Mutating a nanobody against an FHA domain-containing protein

A histidine, whose ring can both pack and hydrogen-bond, sits just past the end of a strand in the target, an FHA domain-containing protein from Actinoallomurus. Every structure and binding effect described here, however plausible, is computed rather than measured.

Target: MPAIAVQLAGVTSVFHDRFVIGTRRDCDLVLHDPDASPLHALLIPEGDGWQVEDMGSLRGVRVNGRLCTAAPLAKGDRLRLGGTTLVVVPILP

Starting nanobody: QVQLQESGGGLVQAGDSLRLSCTTSGSISRFNIMGWFRQAPGEEREFGASILTNGYAFYADSVKGRFTISRDNAKNTVYLQMNSLKAEDTAVYYCAAMRSGTIDLASAYDYWGQGTQVTVSS

Numbering runs sequentially along each chain, without an antibody scheme. The binder's CDR3 loop (including positions 99–104) follows the target strand, pairing backbones with target Thr12 and Val14. CDR1 meets target Val14 and His16, while CDR2 covers target Val14 and Ile91. All mutations are in the binder, and each candidate is built on and compared with the best design so far.

Problem. Binder Ser100 touches target Phe15 and the His16 backbone, and binder Thr102 hydrogen-bonds to target Ser13. What does Ser100→Asp/Thr102→Met do to the strength of the complex?

Solution. Strengthens it greatly, by prediction, and both mutations carry forward. Asp100 adds a hydrogen bond to the target His16 side chain, a natural partner for a carboxylate. Met102 trades its predecessor's bond for contact with target Val11. Neither mutation can yet take sole credit.

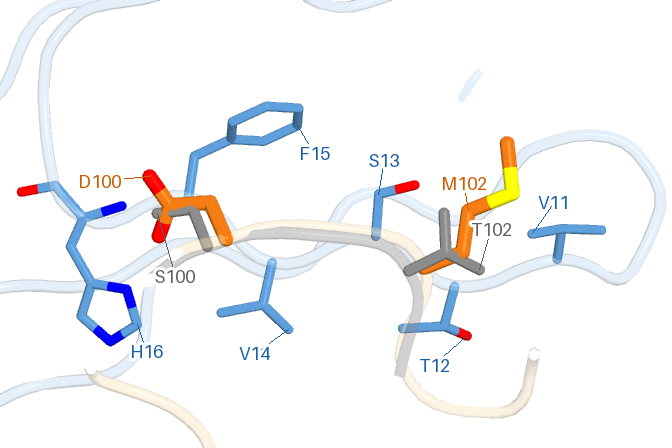
Ser100→Asp/Thr102→Met beside target Val11 through His16, with old side chains gray, new ones orange and target residues blue. Here and below, any dashes link polar atoms that lie close in one sampled model; the discussion ignores those that don't recur across predictions.

Problem. Binder Ile33 and Leu52 flank target Val14, while Asp100 holds target His16. Is Ile33→His/Leu52→Phe/Asp100→Tyr harmful or helpful?

Solution. Very harmful, the prediction says. No reliable pose emerges, so crowding by the new rings is only a guess.

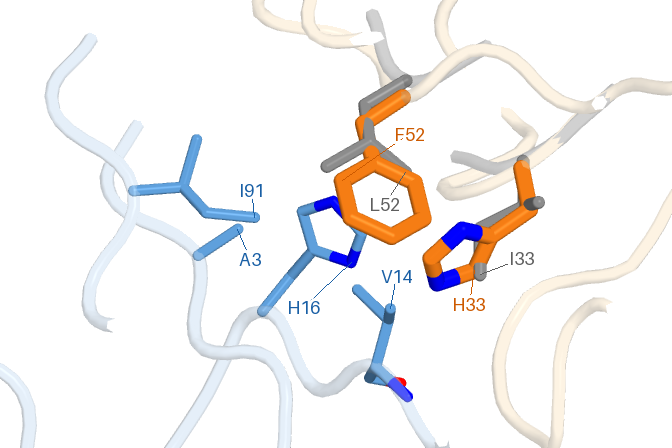
Leu52→Phe/Ile33→His, overlaid on the earlier pose, near target Val14, His16 and Ile91.

Problem. Binder Asn32 and Asp100 contact target His16, and Met102 touches target Val11. Give me a call on Asn32→Tyr/Asp100→Ser/Met102→Ile: keep, cut, or indifferent?

Solution. Cut; predicted binding worsens sharply. The binder cannot be placed confidently, perhaps because the carboxylate is gone.

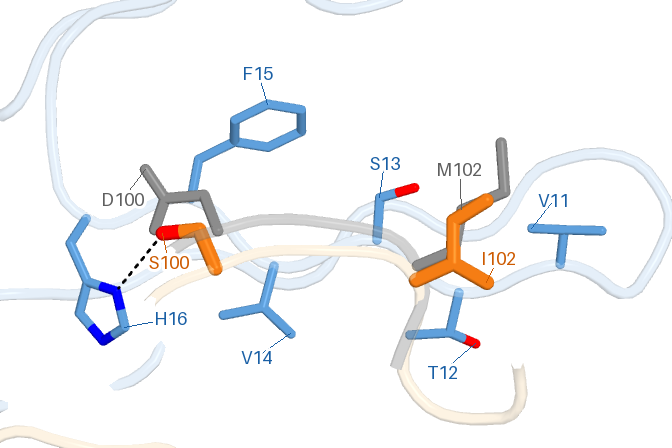
Asp100→Ser/Met102→Ile along target Val11 through His16.

Problem. Binder Asp104 only grazes target Gly10, Val11 and Thr12. What does Asp104→Glu do to the complex?

Solution. Strengthens it greatly in the model, so it stays. Glu104 rests against target Thr12 and hydrogen-bonds to its backbone and side chain. The charge is unchanged, so the extra methylene probably supplies the missing reach.

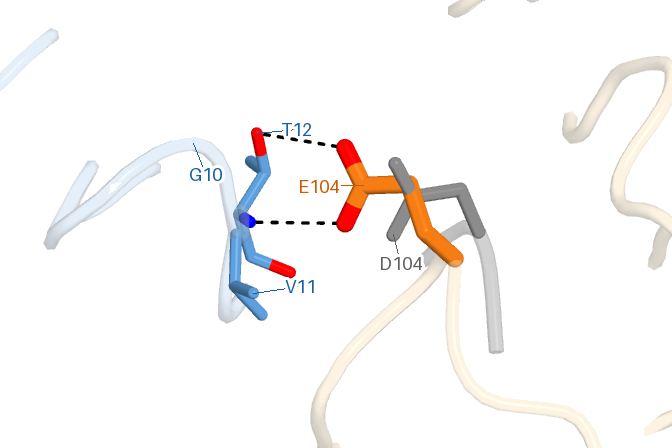
Asp104→Glu beside target Gly10, Val11 and Thr12.

Problem. Binder Asn32 and Asp100 still meet target His16, and Met102 meets target Val11. Is Asn32→Phe/Asp100→Ser/Met102→Val harmful or helpful?

Solution. Harmful, apparently, with a large predicted loss. The pose is too uncertain to assign blame.

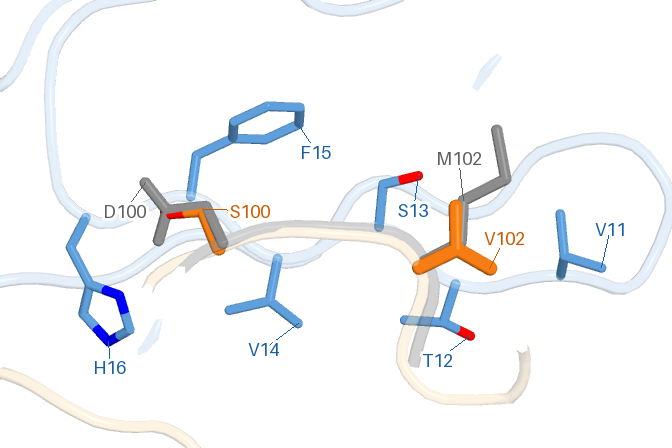
Asp100→Ser/Met102→Val along target Val11 through His16.

Problem. Binder Asp100, Met102 and Glu104 contact target His16, Val11 and Thr12, respectively. Keep, cut, or indifferent on Asp100→Pro/Met102→Ile/Glu104→Asn?

Solution. Cut; modelled binding is far worse, with no dependable pose. Proline may distort the loop, and asparagine may fall short of target Thr12.

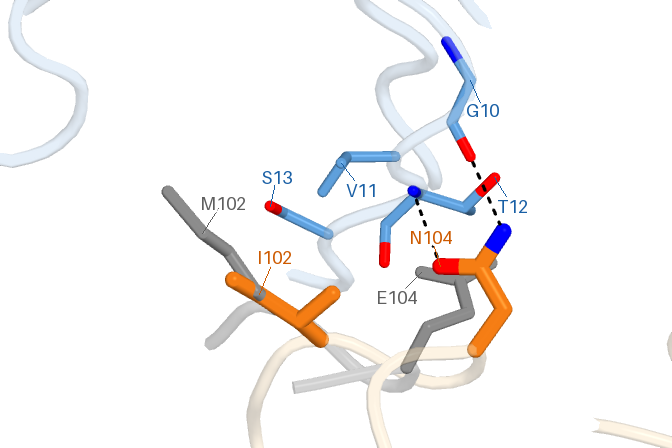
Glu104→Asn/Met102→Ile near target Gly10 through Ser13.

Problem. Binder Asn32 rests on target His16, which Arg99 only brushes, and Met102 lies against target Val11. What does Asn32→His/Arg99→Lys/Met102→Thr do to the complex?

Solution. Strengthens it, by prediction, making this the best design so far. His32 touches target Met1, and both it and the Lys99 backbone hydrogen-bond to target His16. Thr102 retains contact with target Val11 and regains the bond to target Ser13, plausibly because it offers both a methyl and a hydroxyl. This candidate cannot separate their contributions.

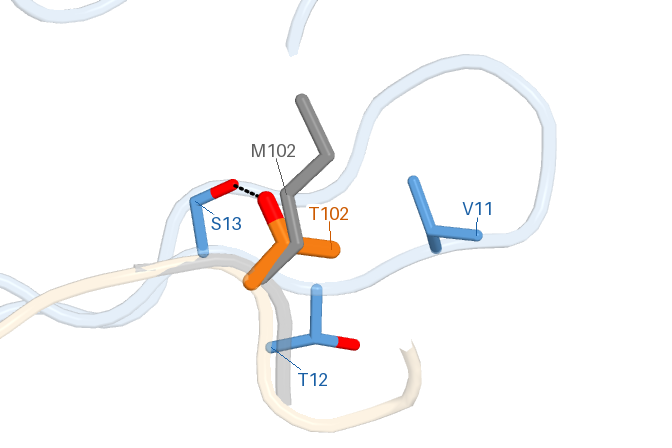
Met102→Thr beside target Val11, Thr12 and Ser13.

Problem. Binder Asp100 leans on target Phe15 and bonds to the backbone and ring of target His16. Is Asp100→Leu harmful or helpful?

Solution. Severely harmful in the model, which finds no trustworthy pose. Leucine branches like aspartate but its side chain cannot hydrogen-bond, suggesting that shape is insufficient here.

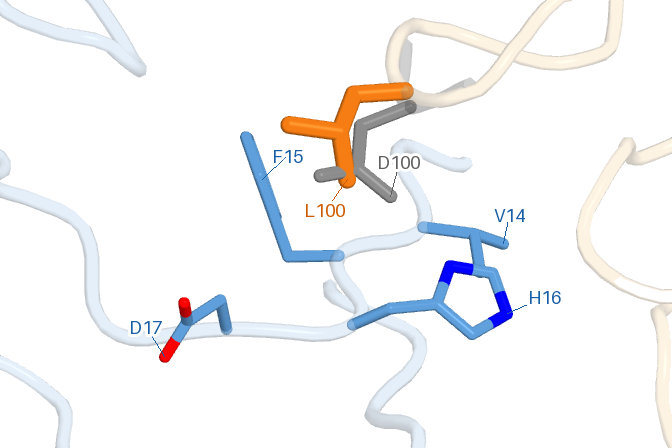
Asp100→Leu, overlaid on the earlier pose, near target Phe15 and His16.

Problem. Binder Ile103 pairs backbones with target Thr12 and nestles against target Thr12 and Val14. Your call on Ile103→Asn: keep, cut, or indifferent?

Solution. Cut; predicted binding falls steeply. Asn103 keeps the pairing and adds a bond to the target Thr12 backbone, but leaves target Val14, while binder Glu104 loses its bond to the threonine's side chain. The new bond probably cannot repay these losses, particularly the hydrophobic packing.

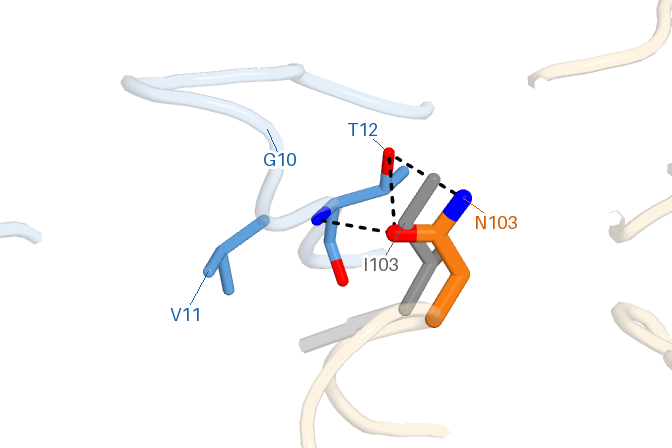
Ile103→Asn near target Gly10 through Thr12, with the old binder overlaid on the new pose.

Problem. Binder His32 and Asp100 both hydrogen-bond to target His16. What does His32→Tyr/Asp100→Ser do to the complex?

Solution. Weakens it greatly, by prediction. Tyr32 finds no lasting contact and Ser100 merely skims the target, so the grip around the histidine seems to loosen.

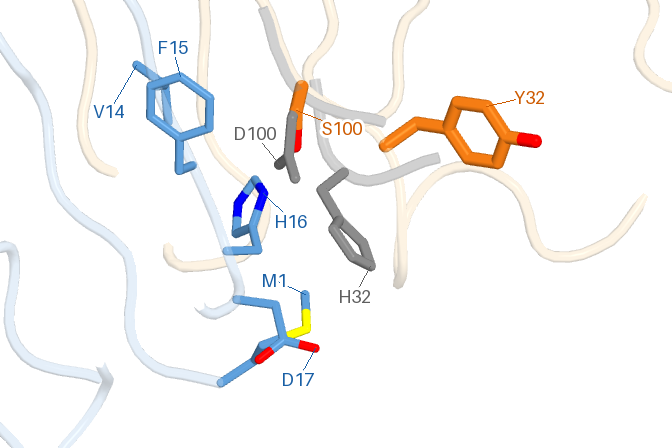
Asp100→Ser/His32→Tyr near target Met1, Phe15 and His16.

Problem. Binder Lys99 bonds to target His16 through its own backbone. Is Lys99→Arg harmful or helpful?

Solution. Neither, apparently; predicted binding is about level, and lysine stays. Arg99 only brushes target His16 and Asp17, suggesting that the backbone bond matters little.

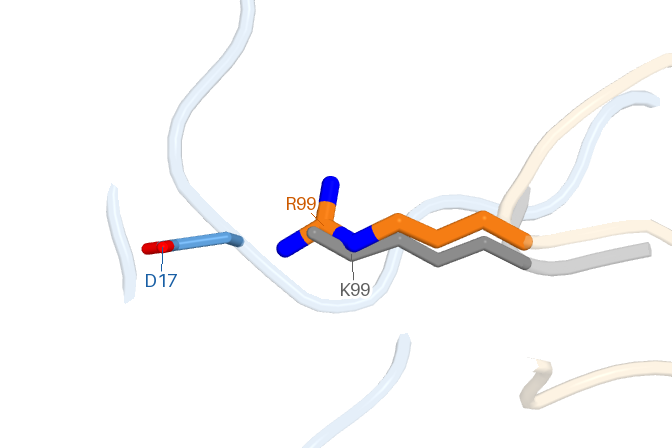
Lys99→Arg beside target Asp17.

Problem. Binder His32 and Asp100 bond to target His16, and Thr102 to target Ser13. Keep, cut, or indifferent on His32→Tyr/Asp100→Thr/Thr102→Val?

Solution. Cut; computed binding is much worse. Tyr32 disengages, Thr100 bonds to the target Val14 backbone instead, and Val102 retains only target Val11. Binder Ile103 also slips off target Val14. These losses probably compound.

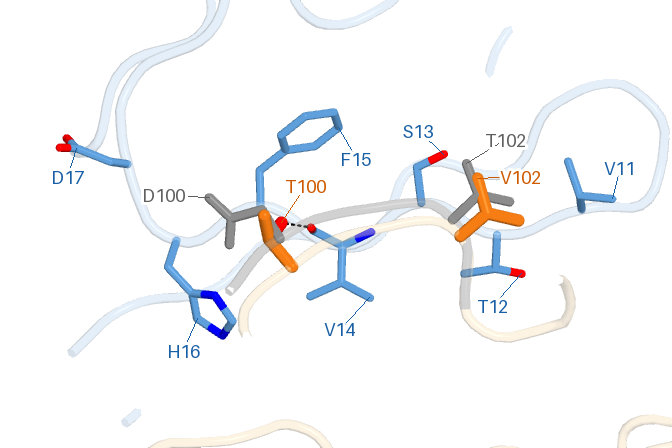
Asp100→Thr/Thr102→Val along target Val11 through Asp17.

Problem. With those same bonds to target His16 and Ser13 in place, what does His32→Phe/Asp100→Ser/Thr102→Ile do to the complex?

Solution. Weakens it greatly in the model. Lost polar contacts are a plausible cause, though no firm pose is available to check.

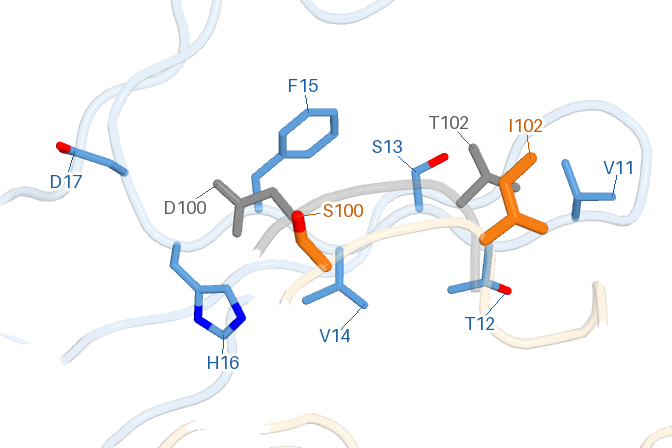
Asp100→Ser/Thr102→Ile along target Val11 through Asp17.

Problem. Besides bonding to target His16, binder His32 touches target Met1 and Asp100 touches target Phe15. Is His32→Asn/Asp100→Ser harmful or helpful?

Solution. Very harmful, by prediction. Asn32 still touches target His16, and Ser100 keeps target Phe15 and the His16 backbone. Neither bonds to the histidine ring, which likely explains the drop.

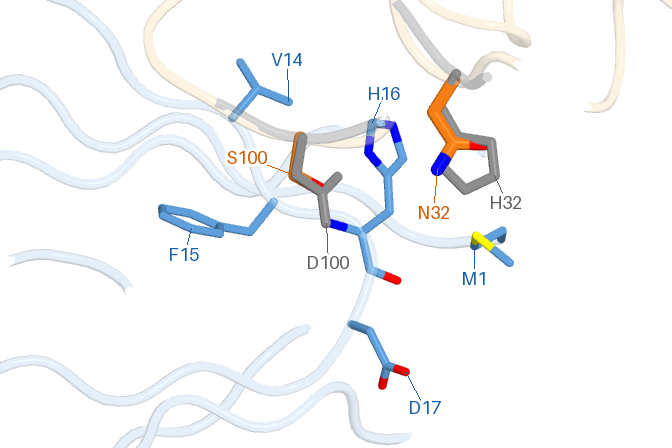
Asp100→Ser/His32→Asn near target Met1, Phe15 and His16.

Problem. Binder Asp100, Thr102 and Glu104 bond to target His16, Ser13 and Thr12, respectively. Your call on Asp100→Ser/Thr102→Leu/Glu104→Phe: keep, cut, or indifferent?

Solution. Cut; expected binding worsens sharply and the pose becomes uncertain. CDR3 has presumably lost too many hydrogen-bonding groups along the strand.

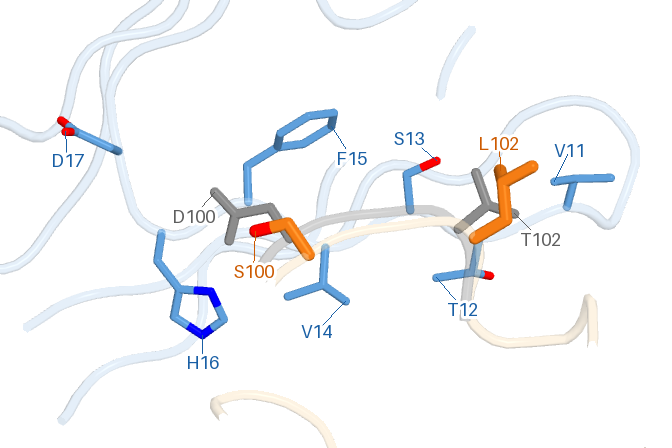
Asp100→Ser/Thr102→Leu along target Val11 through Asp17.

Problem. Binder His32 and Asp100 share target His16 as a partner. What does His32→Phe/Asp100→Arg do to the complex?

Solution. Weakens it greatly, by prediction. Phe32 scarcely reaches the histidine. Arg100 keeps target Phe15 and forms a salt bridge with target Asp28, which apparently cannot replace the bonds to target His16.

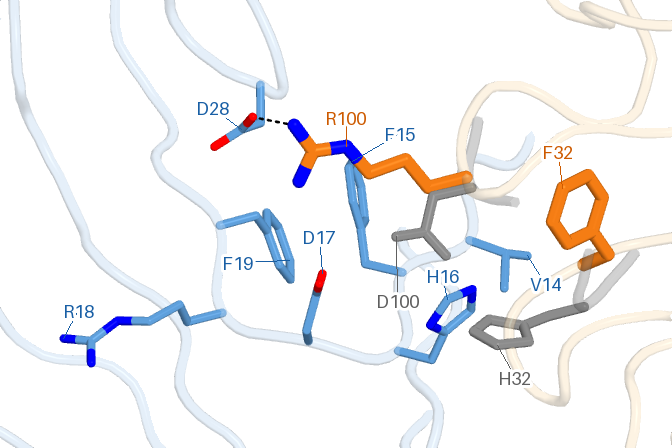
Asp100→Arg/His32→Phe near target Phe15, His16 and Asp28.

Problem. Binder Asp100 holds target His16, and Ile103 lies against target Thr12 and Val14. Is Asp100→Glu/Ile103→Thr harmful or helpful?

Solution. Strongly harmful in the model, with no reliable pose. Glutamate may be too long, or threonine too small and polar; either could suffice.

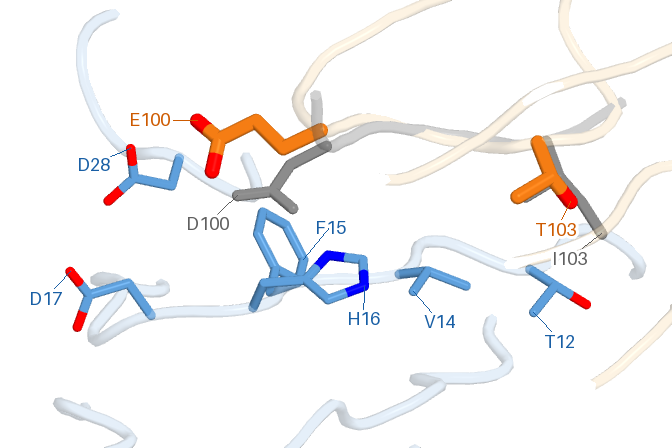
Asp100→Glu/Ile103→Thr, overlaid on the earlier pose, near target Thr12, Val14 and His16.

Problem. Binder His32 touches target Met1 and bonds to target His16. Keep, cut, or indifferent on His32→Asn?

Solution. Indifferent; predicted binding is essentially flat, and histidine stays. Asn32 simply rests against target His16, and binder Lys99 loses its backbone bond. The large loss with His32→Asn/Asp100→Ser therefore points to position 100. Since reverting either 32 or 99 costs little, Thr102 probably drove their shared gain, though it is never tested alone.

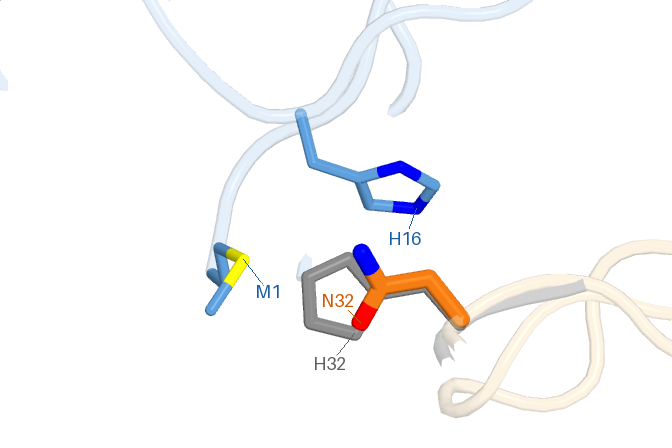
His32→Asn beside target Met1 and His16.

The best design overall carries Asn32→His/Arg99→Lys/Ser100→Asp/Asp104→Glu, with position 102 back to threonine. Its interface is confidently modelled, and it is predicted to bind far better than the start.

Final nanobody: QVQLQESGGGLVQAGDSLRLSCTTSGSISRFHIMGWFRQAPGEEREFGASILTNGYAFYADSVKGRFTISRDNAKNTVYLQMNSLKAEDTAVYYCAAMKDGTIELASAYDYWGQGTQVTVSS

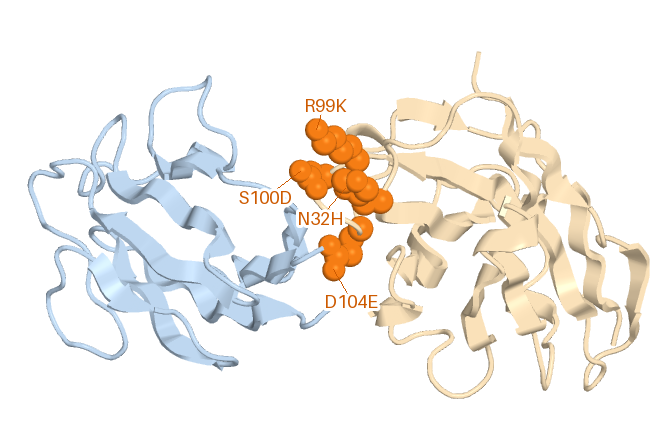
The final complex, with the target pale blue, the binder pale orange and side chains that differ from the start as orange spheres.

The predictions favor a CDR3 that pairs with the target strand through the backbones of binder Gly101 and Ile103. Along it they favor a short carboxylate at 100 for target His16, a hydrophobic side chain at 103 for target Val14, glutamate's reach at 104 for target Thr12, and probably threonine at 102 for target Val11 and Ser13. Binder Ile33, Leu52, Tyr56 and Phe58 cover the patch around target Val14 and Ile91, though none is tested singly. Position 32 accepts histidine or asparagine, and 99 lysine or arginine.

Above all, the predictions advise against replacing Asp100 or making position 103 polar, even for a new salt bridge or hydrogen bond. Tyrosine and phenylalanine at 32 appear only in much poorer candidates, but always alongside loss of Asp100, so their own cost remains unknown.